# Reshaping a nanobody against a DUF1700 protein

The target is a DUF1700 domain-containing protein from Pediococcus acidilactici: MHEYIDELKSHLTELTAEEQLDVINFYTEYLADAGIETYAAAVDKLGTPVQLARKVLADYSIKASQTMDDTCAQT

The starting binder is a 123-residue nanobody: QVQLVESGGGLAQAGGSLRLSCAASGRTLSDYSMAWFRQPPGKEREFVAAGSRSSGRTYYADSVKGRFTISRDNAKNTVYLQMNSLKPEDTAVYYCAAAKDLFRLLLGNGLYWGQGTQVTVSS

Structure prediction before any mutation:
């Protein structure tokens, strides 16, 4: 279980640390809710970590056009 | 169990400004990432802006970047969308949305939605 999630995180280095945590928290909860406890079952449901990471990165690219710089972080 | 209520919509002239508010109740906004979406007449609902709950990082659709600003006031449990340099194509029903994190907002998964507020921009 955590091996799948750790591998997924390793393919998300293009995202910020906060964005990586958001993704990791989502899929950790998803697998727990589905009762999926093995790496093989996770791959069967979601694809390999590399395949899933590609979909995640595409979602960020499609939905958000640009990351604001730090001066906009606290408005 | 968060309830969201938008306000501040209405009629504006092209080049004008409006500020939308989204008041939350039932839960504190500090636990949620917040976003604004809009649905133009005859079109699908589209992303406008989002703010994460922890870093204050903000994201904007290309069509509104530089003109709209999302912000929050945790003391008032309210999120805002400041809309400047309005154009007729900004005419839409604007929706406030909340989720546990930004990724859920982007997926449209597990969102809490407000009722929407109409913004109309005349030329």
């Amino acid at each position: 279980m955590h091996e799948y999630i750790d591998e997924l995180k390793s393919h998300l280095t293009e995202l910020t640390a906060e964005e990586q945590l958001d993704v990791i928290n989502f899929y950790t909860e998803y697998l727990a809710d589905a009762g999926i406890e093995t790496y093989a079952a996770a791959v069967d449901k979601l694809g390999t970590p590399v395949q899933l990471a590609r979909k995640v990165l595409a979602d960020y690219s499609i939905k958000a056009s640009q990351t604001m710089d730090d001066t906009c972080a606290q408005t | 169990q968060v309830q969201l209520v938008e306000s501040g919509g209405g009629l504006a002239q092209a080049g004008g400004s409006l500020r939308l508010s989204c008041a939350a109740s039932g839960r504190t906004l500090s636990d949620y990432s917040m976003a604004w979406f809009r649905q133009p007449p005859g079109k699908e609902r589209e992303f406008v802006a989002a703010g994460s709950r922890s870093s204050g990082r903000t994201y904007y659709a290309d069509s509104v970047k530089g003109r709209f600003t999302i912000s929050r006031d945790n003391a008032k449990n309210t999120v805002y969308l400041q809309m400047n340099s309005l154009k007729p194509e900004d005419t839409a029903v604007y929706y406030c949305a909340a989720a546990k994190d930004l990724f859920r907002l982007l997926l449209g998964n597990g969102l809490y939605w407000g009722q929407g507020t109409q913004v109309t921009v005349s030329s």

The site is mostly helical. Target V23, F26, Y27, V56 and Y60 form a hydrophobic patch covered by the nanobody's CDR3 loop, with acidic target D22 and E29 nearby. CDR2 meets two more acids, target E18 and E19. Numbering is sequential along each chain and follows no antibody scheme.

Nothing here is measured in a lab: the structures are predicted, and a model's score for the interface decides each outcome.

## 1. S54->G/D101->S/F103->Y/G110->A

In the starting nanobody, S54 hydrogen-bonds to target E18, D101 sits against target D22, F103 covers the hydrophobic patch, and G110 has no stable contact.

This design is more likely to bind, by the model, and becomes the current lead. S101 touches target D22 without charge repulsion, Y103 adds hydrogen bonds to target Y27 and D59, and binder R53 gains a salt bridge to target E18. G54 and A110 have no steady partners. The changes at 101 and 103 plausibly help, but no substitution can be credited alone.

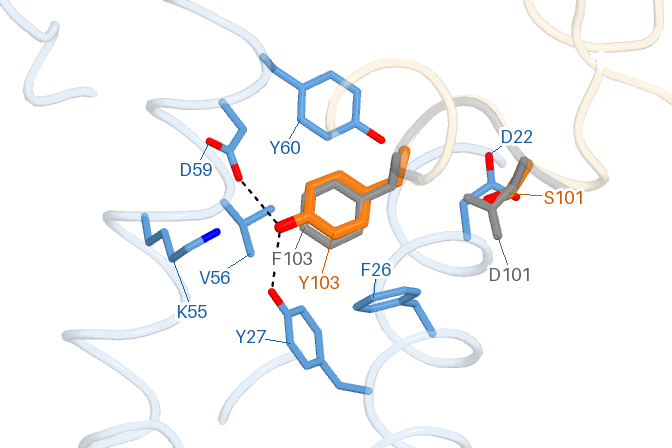
F103->Y and D101->S, with old side chains gray and new ones orange, among blue target residues including D22, Y27 and D59. Throughout, dashed lines are the polar contacts of just the one model drawn; a bond that most other predictions lack is treated as absent in the text.

## 2. T28->S

T28, in CDR1, makes no lasting contact with the target. The score is essentially unchanged, and the current lead stays. Serine finds no partner either, so the lost methyl group probably matters little.

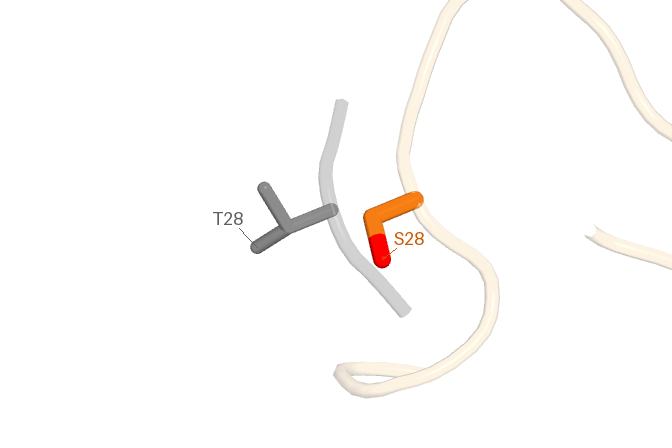
T28->S, with no target residue close enough to draw.

## 3. S101->R

S101 rests against target D22. With arginine, the design is inferior by the score and is dropped. R101 reaches target N25 and F26 and pairs with E29, but binder R53 loses target E18, and Y103 loses its hydrogen bond to target Y27. Fitting the long side chain seems to cost more than its salt bridge returns.

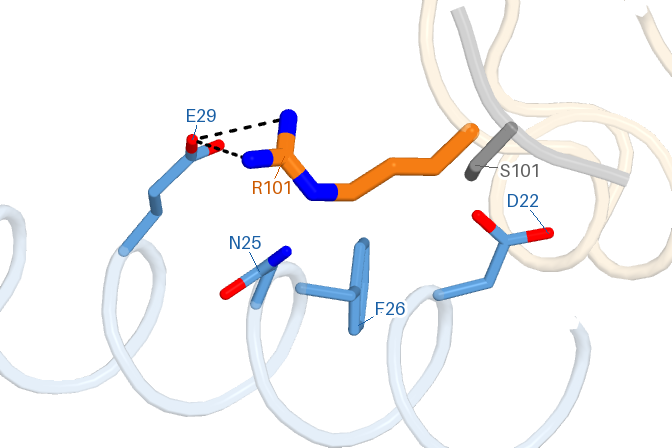
S101->R with target D22, N25, F26 and E29.

## 4. L106->V

L106 lies against target Y60 and K63. The model rates the valine design less likely to bind, so leucine stays. V106 touches target D59 and Y60 but not K63, and binder Y103 loses its hydrogen bond to target D59. Leucine's longer reach may matter.

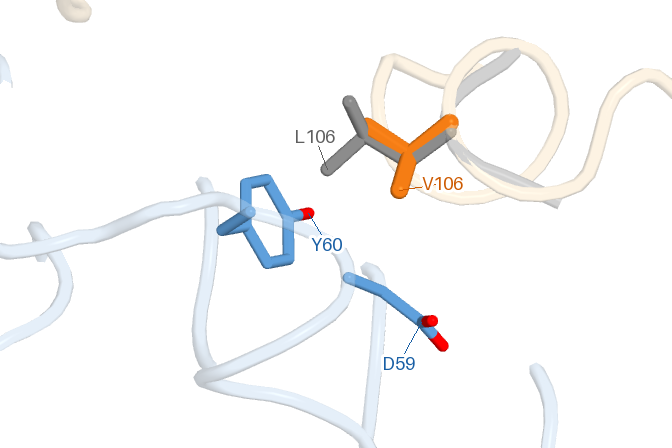
L106->V near target D59 and Y60, with the old binder laid onto the new pose.

## 5. L29->I

L29 is another CDR1 residue without a steady target contact. The design is about as likely to bind, by the model, and is not adopted. Isoleucine also stays out of the interface, which probably explains the tie.

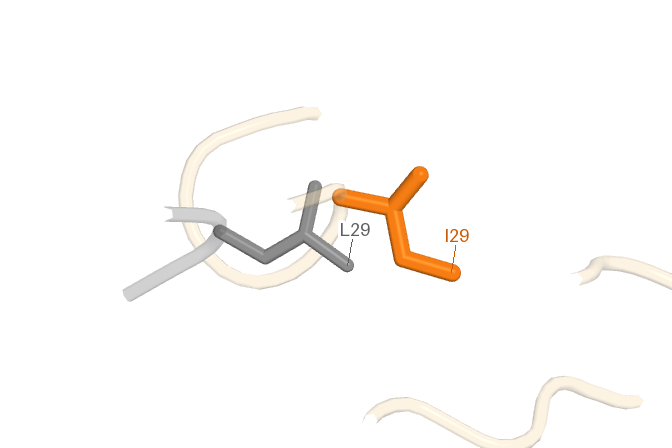
L29->I, with no target residue within drawing range.

## 6. S52->V/S101->Y/Y103->E/L106->P

Binder S52 grazes target E18, S101 touches target D22, Y103 covers the patch, and L106 meets target Y60 and K63.

By the score the result is far inferior, and it is discarded. The model cannot place this nanobody reliably. A charge in the patch or a proline constraining CDR3 could be responsible, but the four effects cannot be separated.

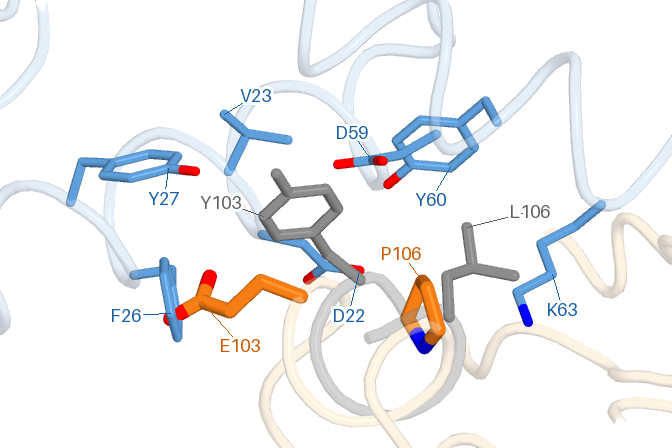
Y103->E and L106->P laid onto the earlier pose, near target F26, Y27, Y60 and K63.

## 7. N109->M

N109 has no stable contact in the current lead. Methionine proves superior by the score and is carried forward. M109 packs against target F26, whose aromatic ring probably suits a flexible, nonpolar side chain better than an amide.

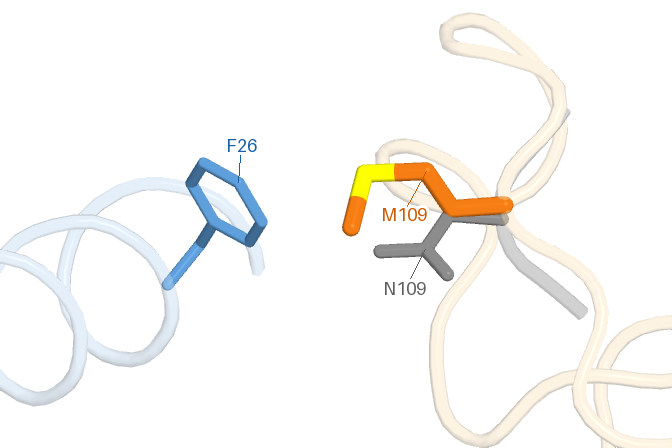
N109->M beside target F26.

## 8. G54->Y

G54 only brushes target E18. Tyrosine makes binding less likely, by the model, so glycine remains. Y54 packs against target E18 and hydrogen bonds appear elsewhere, while binder S101 loses target D22. These contacts do not clearly explain the decline.

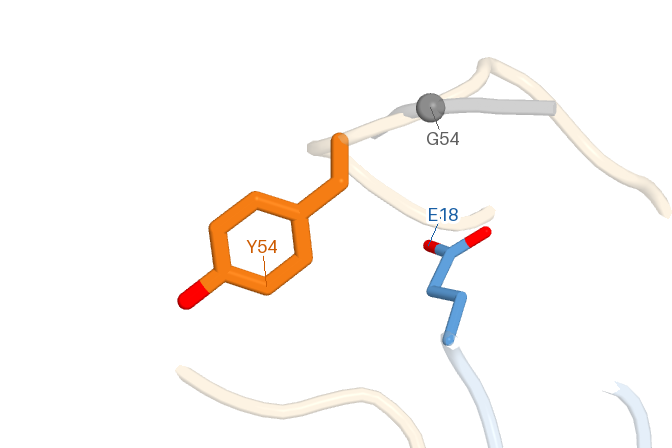
G54->Y beside target E18.

## 9. Y103->K

Y103 spans the hydrophobic patch and hydrogen-bonds to target Y27 and D59. The lysine design is far inferior by the score and is rejected. No dependable pose emerges, probably because a charged, flexible chain cannot replace a ring on this nonpolar surface.

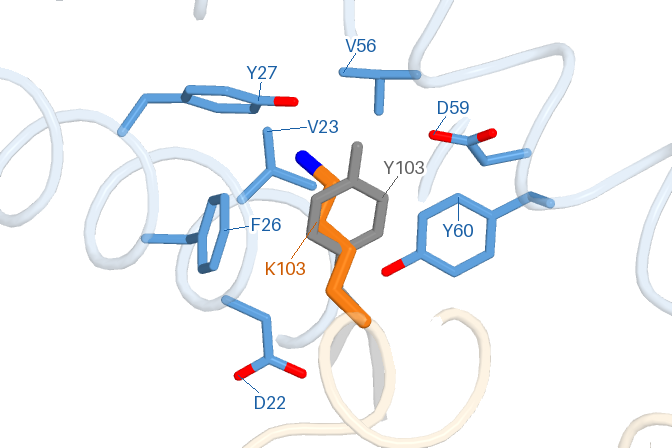
Y103->K laid onto the earlier pose, near target V23, F26, Y27, D59 and Y60.

## 10. R57->F

R57, in CDR2, touches target T16 and forms a salt bridge with target E19. The model finds this design far less likely to bind, and arginine stays. The pose is uncertain, but phenylalanine cannot pair with an acid, a likely source of the loss.

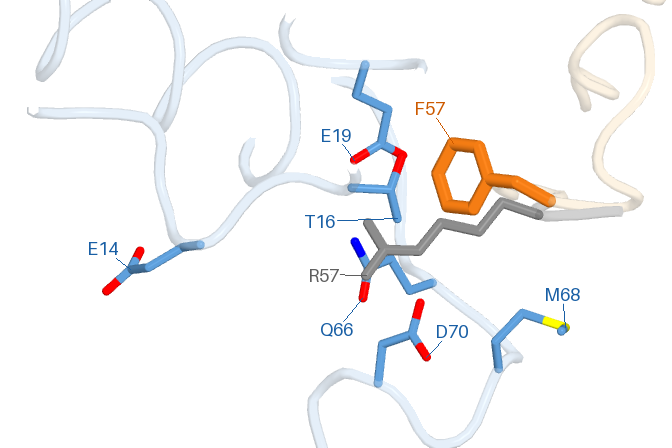
R57->F laid onto the earlier pose, near target T16, E19 and Q66.

## 11. Y103->I

Y103 offers the patch both a ring and a hydroxyl. Isoleucine is far inferior by the score and is not kept. The pose shifts, and I103 touches target D22, V23, F26 and Y60 but misses Y27, V56 and D59. Hydrophobicity alone appears insufficient.

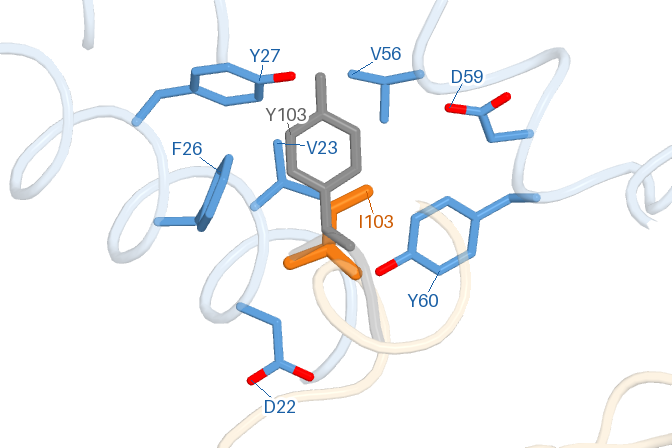
Y103->I among target residues including F26, Y27, V56, D59 and Y60.

## 12. L107->V

L107 leans on target F26. Shortening it leaves the design less likely to bind, by the model, so the current lead stands. V107 loses that ring and only skims target K55 and D59, suggesting that valine is too short.

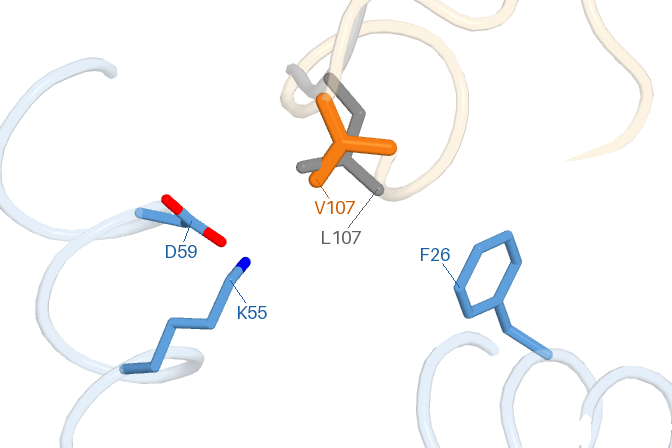
L107->V with target F26, K55 and D59.

## 13. Y59->D

Binder Y59 hydrogen-bonds to target E19 and packs against target Y60 and A64. The score marks aspartate as far inferior, and tyrosine is retained. The new residue keeps only a faint contact with target Y60. Lost packing and an added negative charge near target E19 probably both hurt.

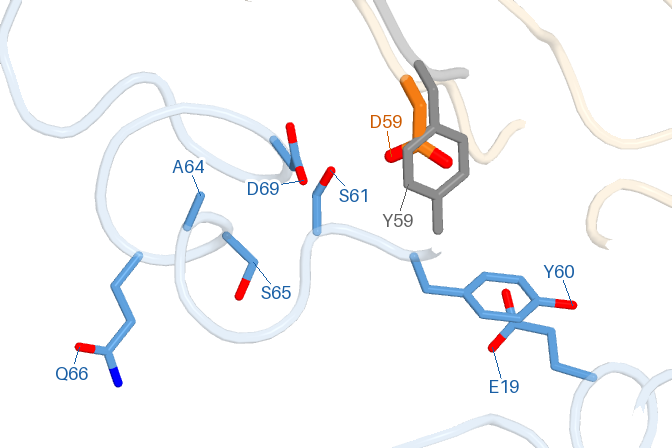
Y59->D with target residues including E19, Y60 and A64.

## 14. R53->H/R57->K/S101->K/R104->I

The three binder arginines form salt bridges: R53 with target E18 and D22, R57 with target E19, and R104 with target E29. R104 also touches target F26, and S101 touches target D22.

This combination is far less likely to bind, by the model, and is set aside. It yields no trustworthy pose. Disrupted charge pairs or crowding at 101 may contribute, though no single substitution can be blamed.

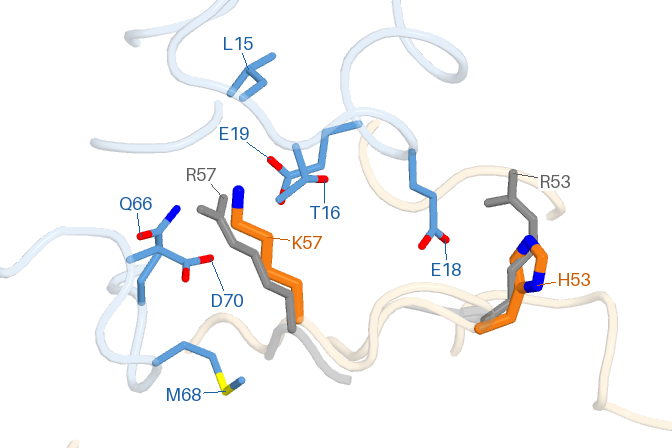
R57->K and R53->H laid onto the earlier pose, near target T16, E18 and E19.

## 15. L102->V

L102 makes only glancing contact with target D22 and Y60. The valine design is superior by the score and becomes the current lead. V102 touches the same residues just as lightly, while binder S55 gains a hydrogen bond to target E18. The benefit may be indirect, through loop shape.

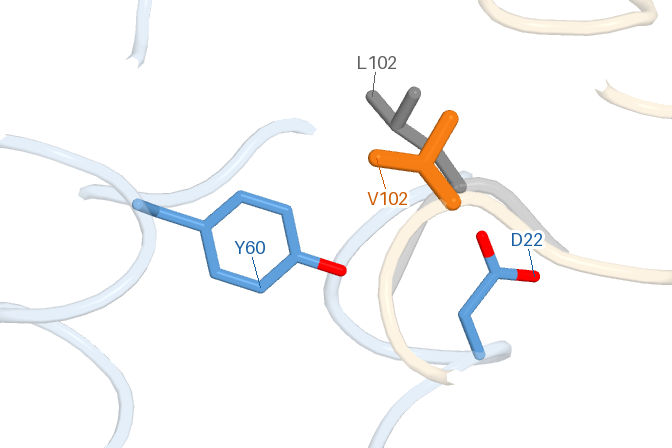
L102->V with target D22 and Y60.

## 16. S101->F

S101 still sits against target D22. Phenylalanine makes binding far less likely, by the model, so serine stays. No reliable pose is found. Taken with the arginine result, this suggests that position 101 tolerates bulk poorly.

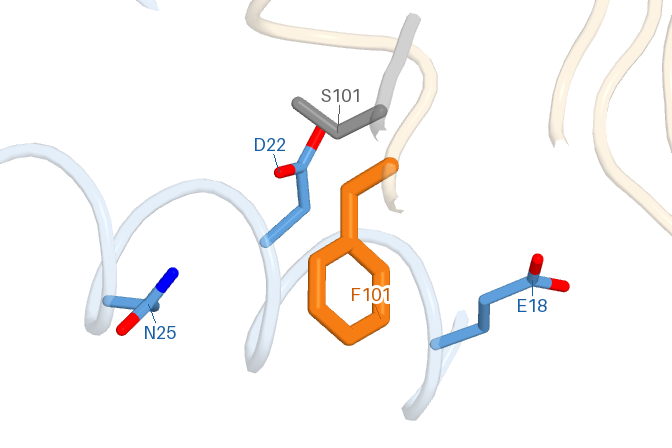
S101->F with target E18, D22 and N25.

## 17. L106->K

L106 contacts target Y60 and K63. With lysine the design is far inferior by the score and is abandoned. The pose moves, and K106 trades both partners for target D59. As with valine, losing leucine's nonpolar fit seems costly.

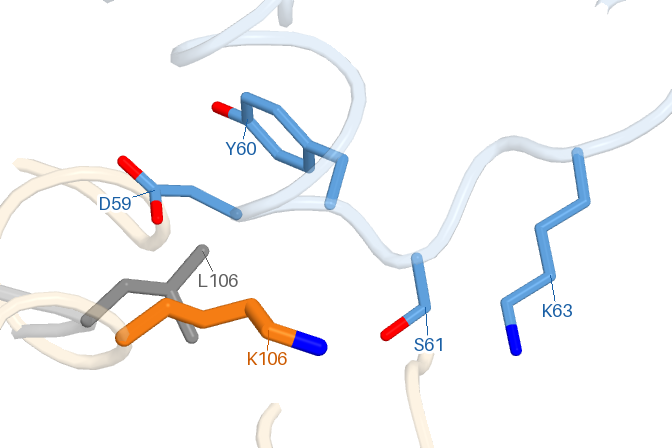
L106->K with target D59, Y60, S61 and K63.

## 18. Y103->I

This substitution recurs in a lead that now carries V102, where Y103 covers the patch and hydrogen-bonds to target Y27. The design is inferior by the score, and tyrosine remains. I103 gains a backbone hydrogen bond with target Y60 but again misses target Y27 and V56, probably for lack of reach.

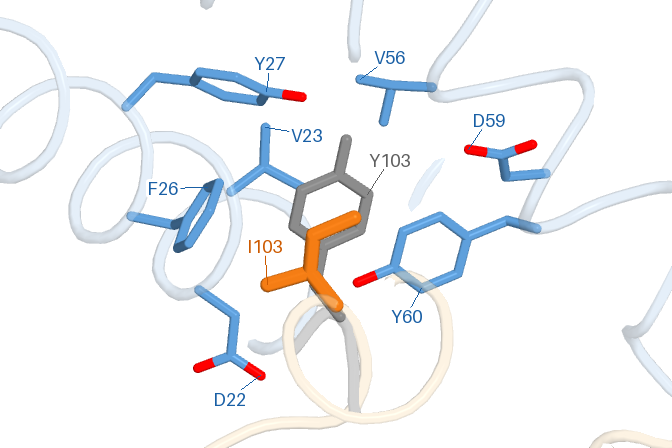
Y103->I with target residues including V23, Y27, V56 and Y60.

## 19. R53->S

R53 forms salt bridges with target E18 and D22. By the model, the serine design is more likely to bind, and it becomes the current lead. S53 has no steady contact, while binder framework residue K65 now touches target S65. The contacts do not explain why giving up salt bridges helps.

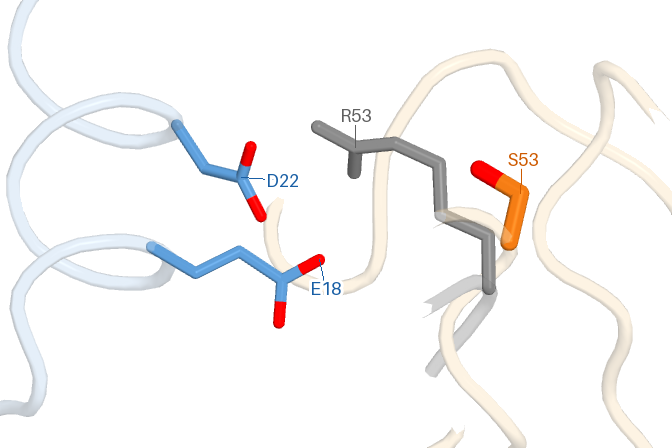
R53->S with target E18 and D22.

## The resulting nanobody

Design 19 is the best overall, far superior to the start by the score, and its interface is confidently predicted. It carries R53->S/S54->G/D101->S/L102->V/F103->Y/N109->M/G110->A.

Its sequence is: QVQLVESGGGLAQAGGSLRLSCAASGRTLSDYSMAWFRQPPGKEREFVAAGSSGSGRTYYADSVKGRFTISRDNAKNTVYLQMNSLKPEDTAVYYCAAAKSVYRLLLGMALYWGQGTQVTVSS

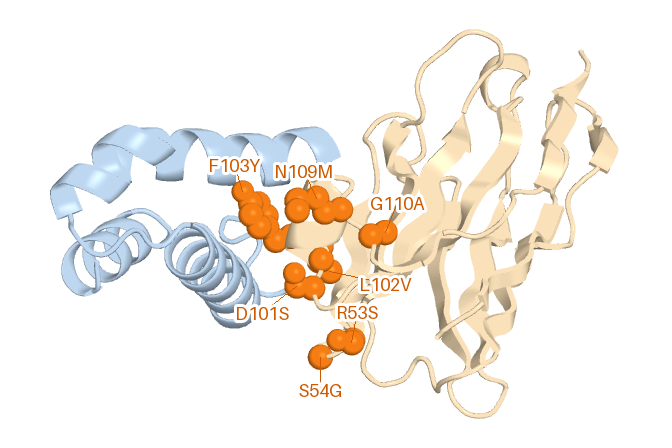
The final complex, with the target pale blue, the binder pale orange and side chains that differ from the start as orange spheres.

## What this target wants

The predictions favor a tyrosine at binder position 103, its ring on the hydrophobic patch and its hydroxyl able to bond with target Y27 and D59. Around it they favor nonpolar side chains with enough reach: L106 against target Y60 and K63, and L107 and M109 against target F26.

Along the acidic edge, the favored binder pairs R57 and Y59 with target E19, S52 and S55 with target E18, and R104 with target E29. Position 101, beside target D22, fares best small and neutral. Positive charge is not favored everywhere, since serine outscores arginine at both 53 and 101.

The predictions argue against bulk at 54 or 101, charged or aliphatic residues at 103, shortening the leucines at 106 and 107, lysine at 106, and removing either partner of target E19.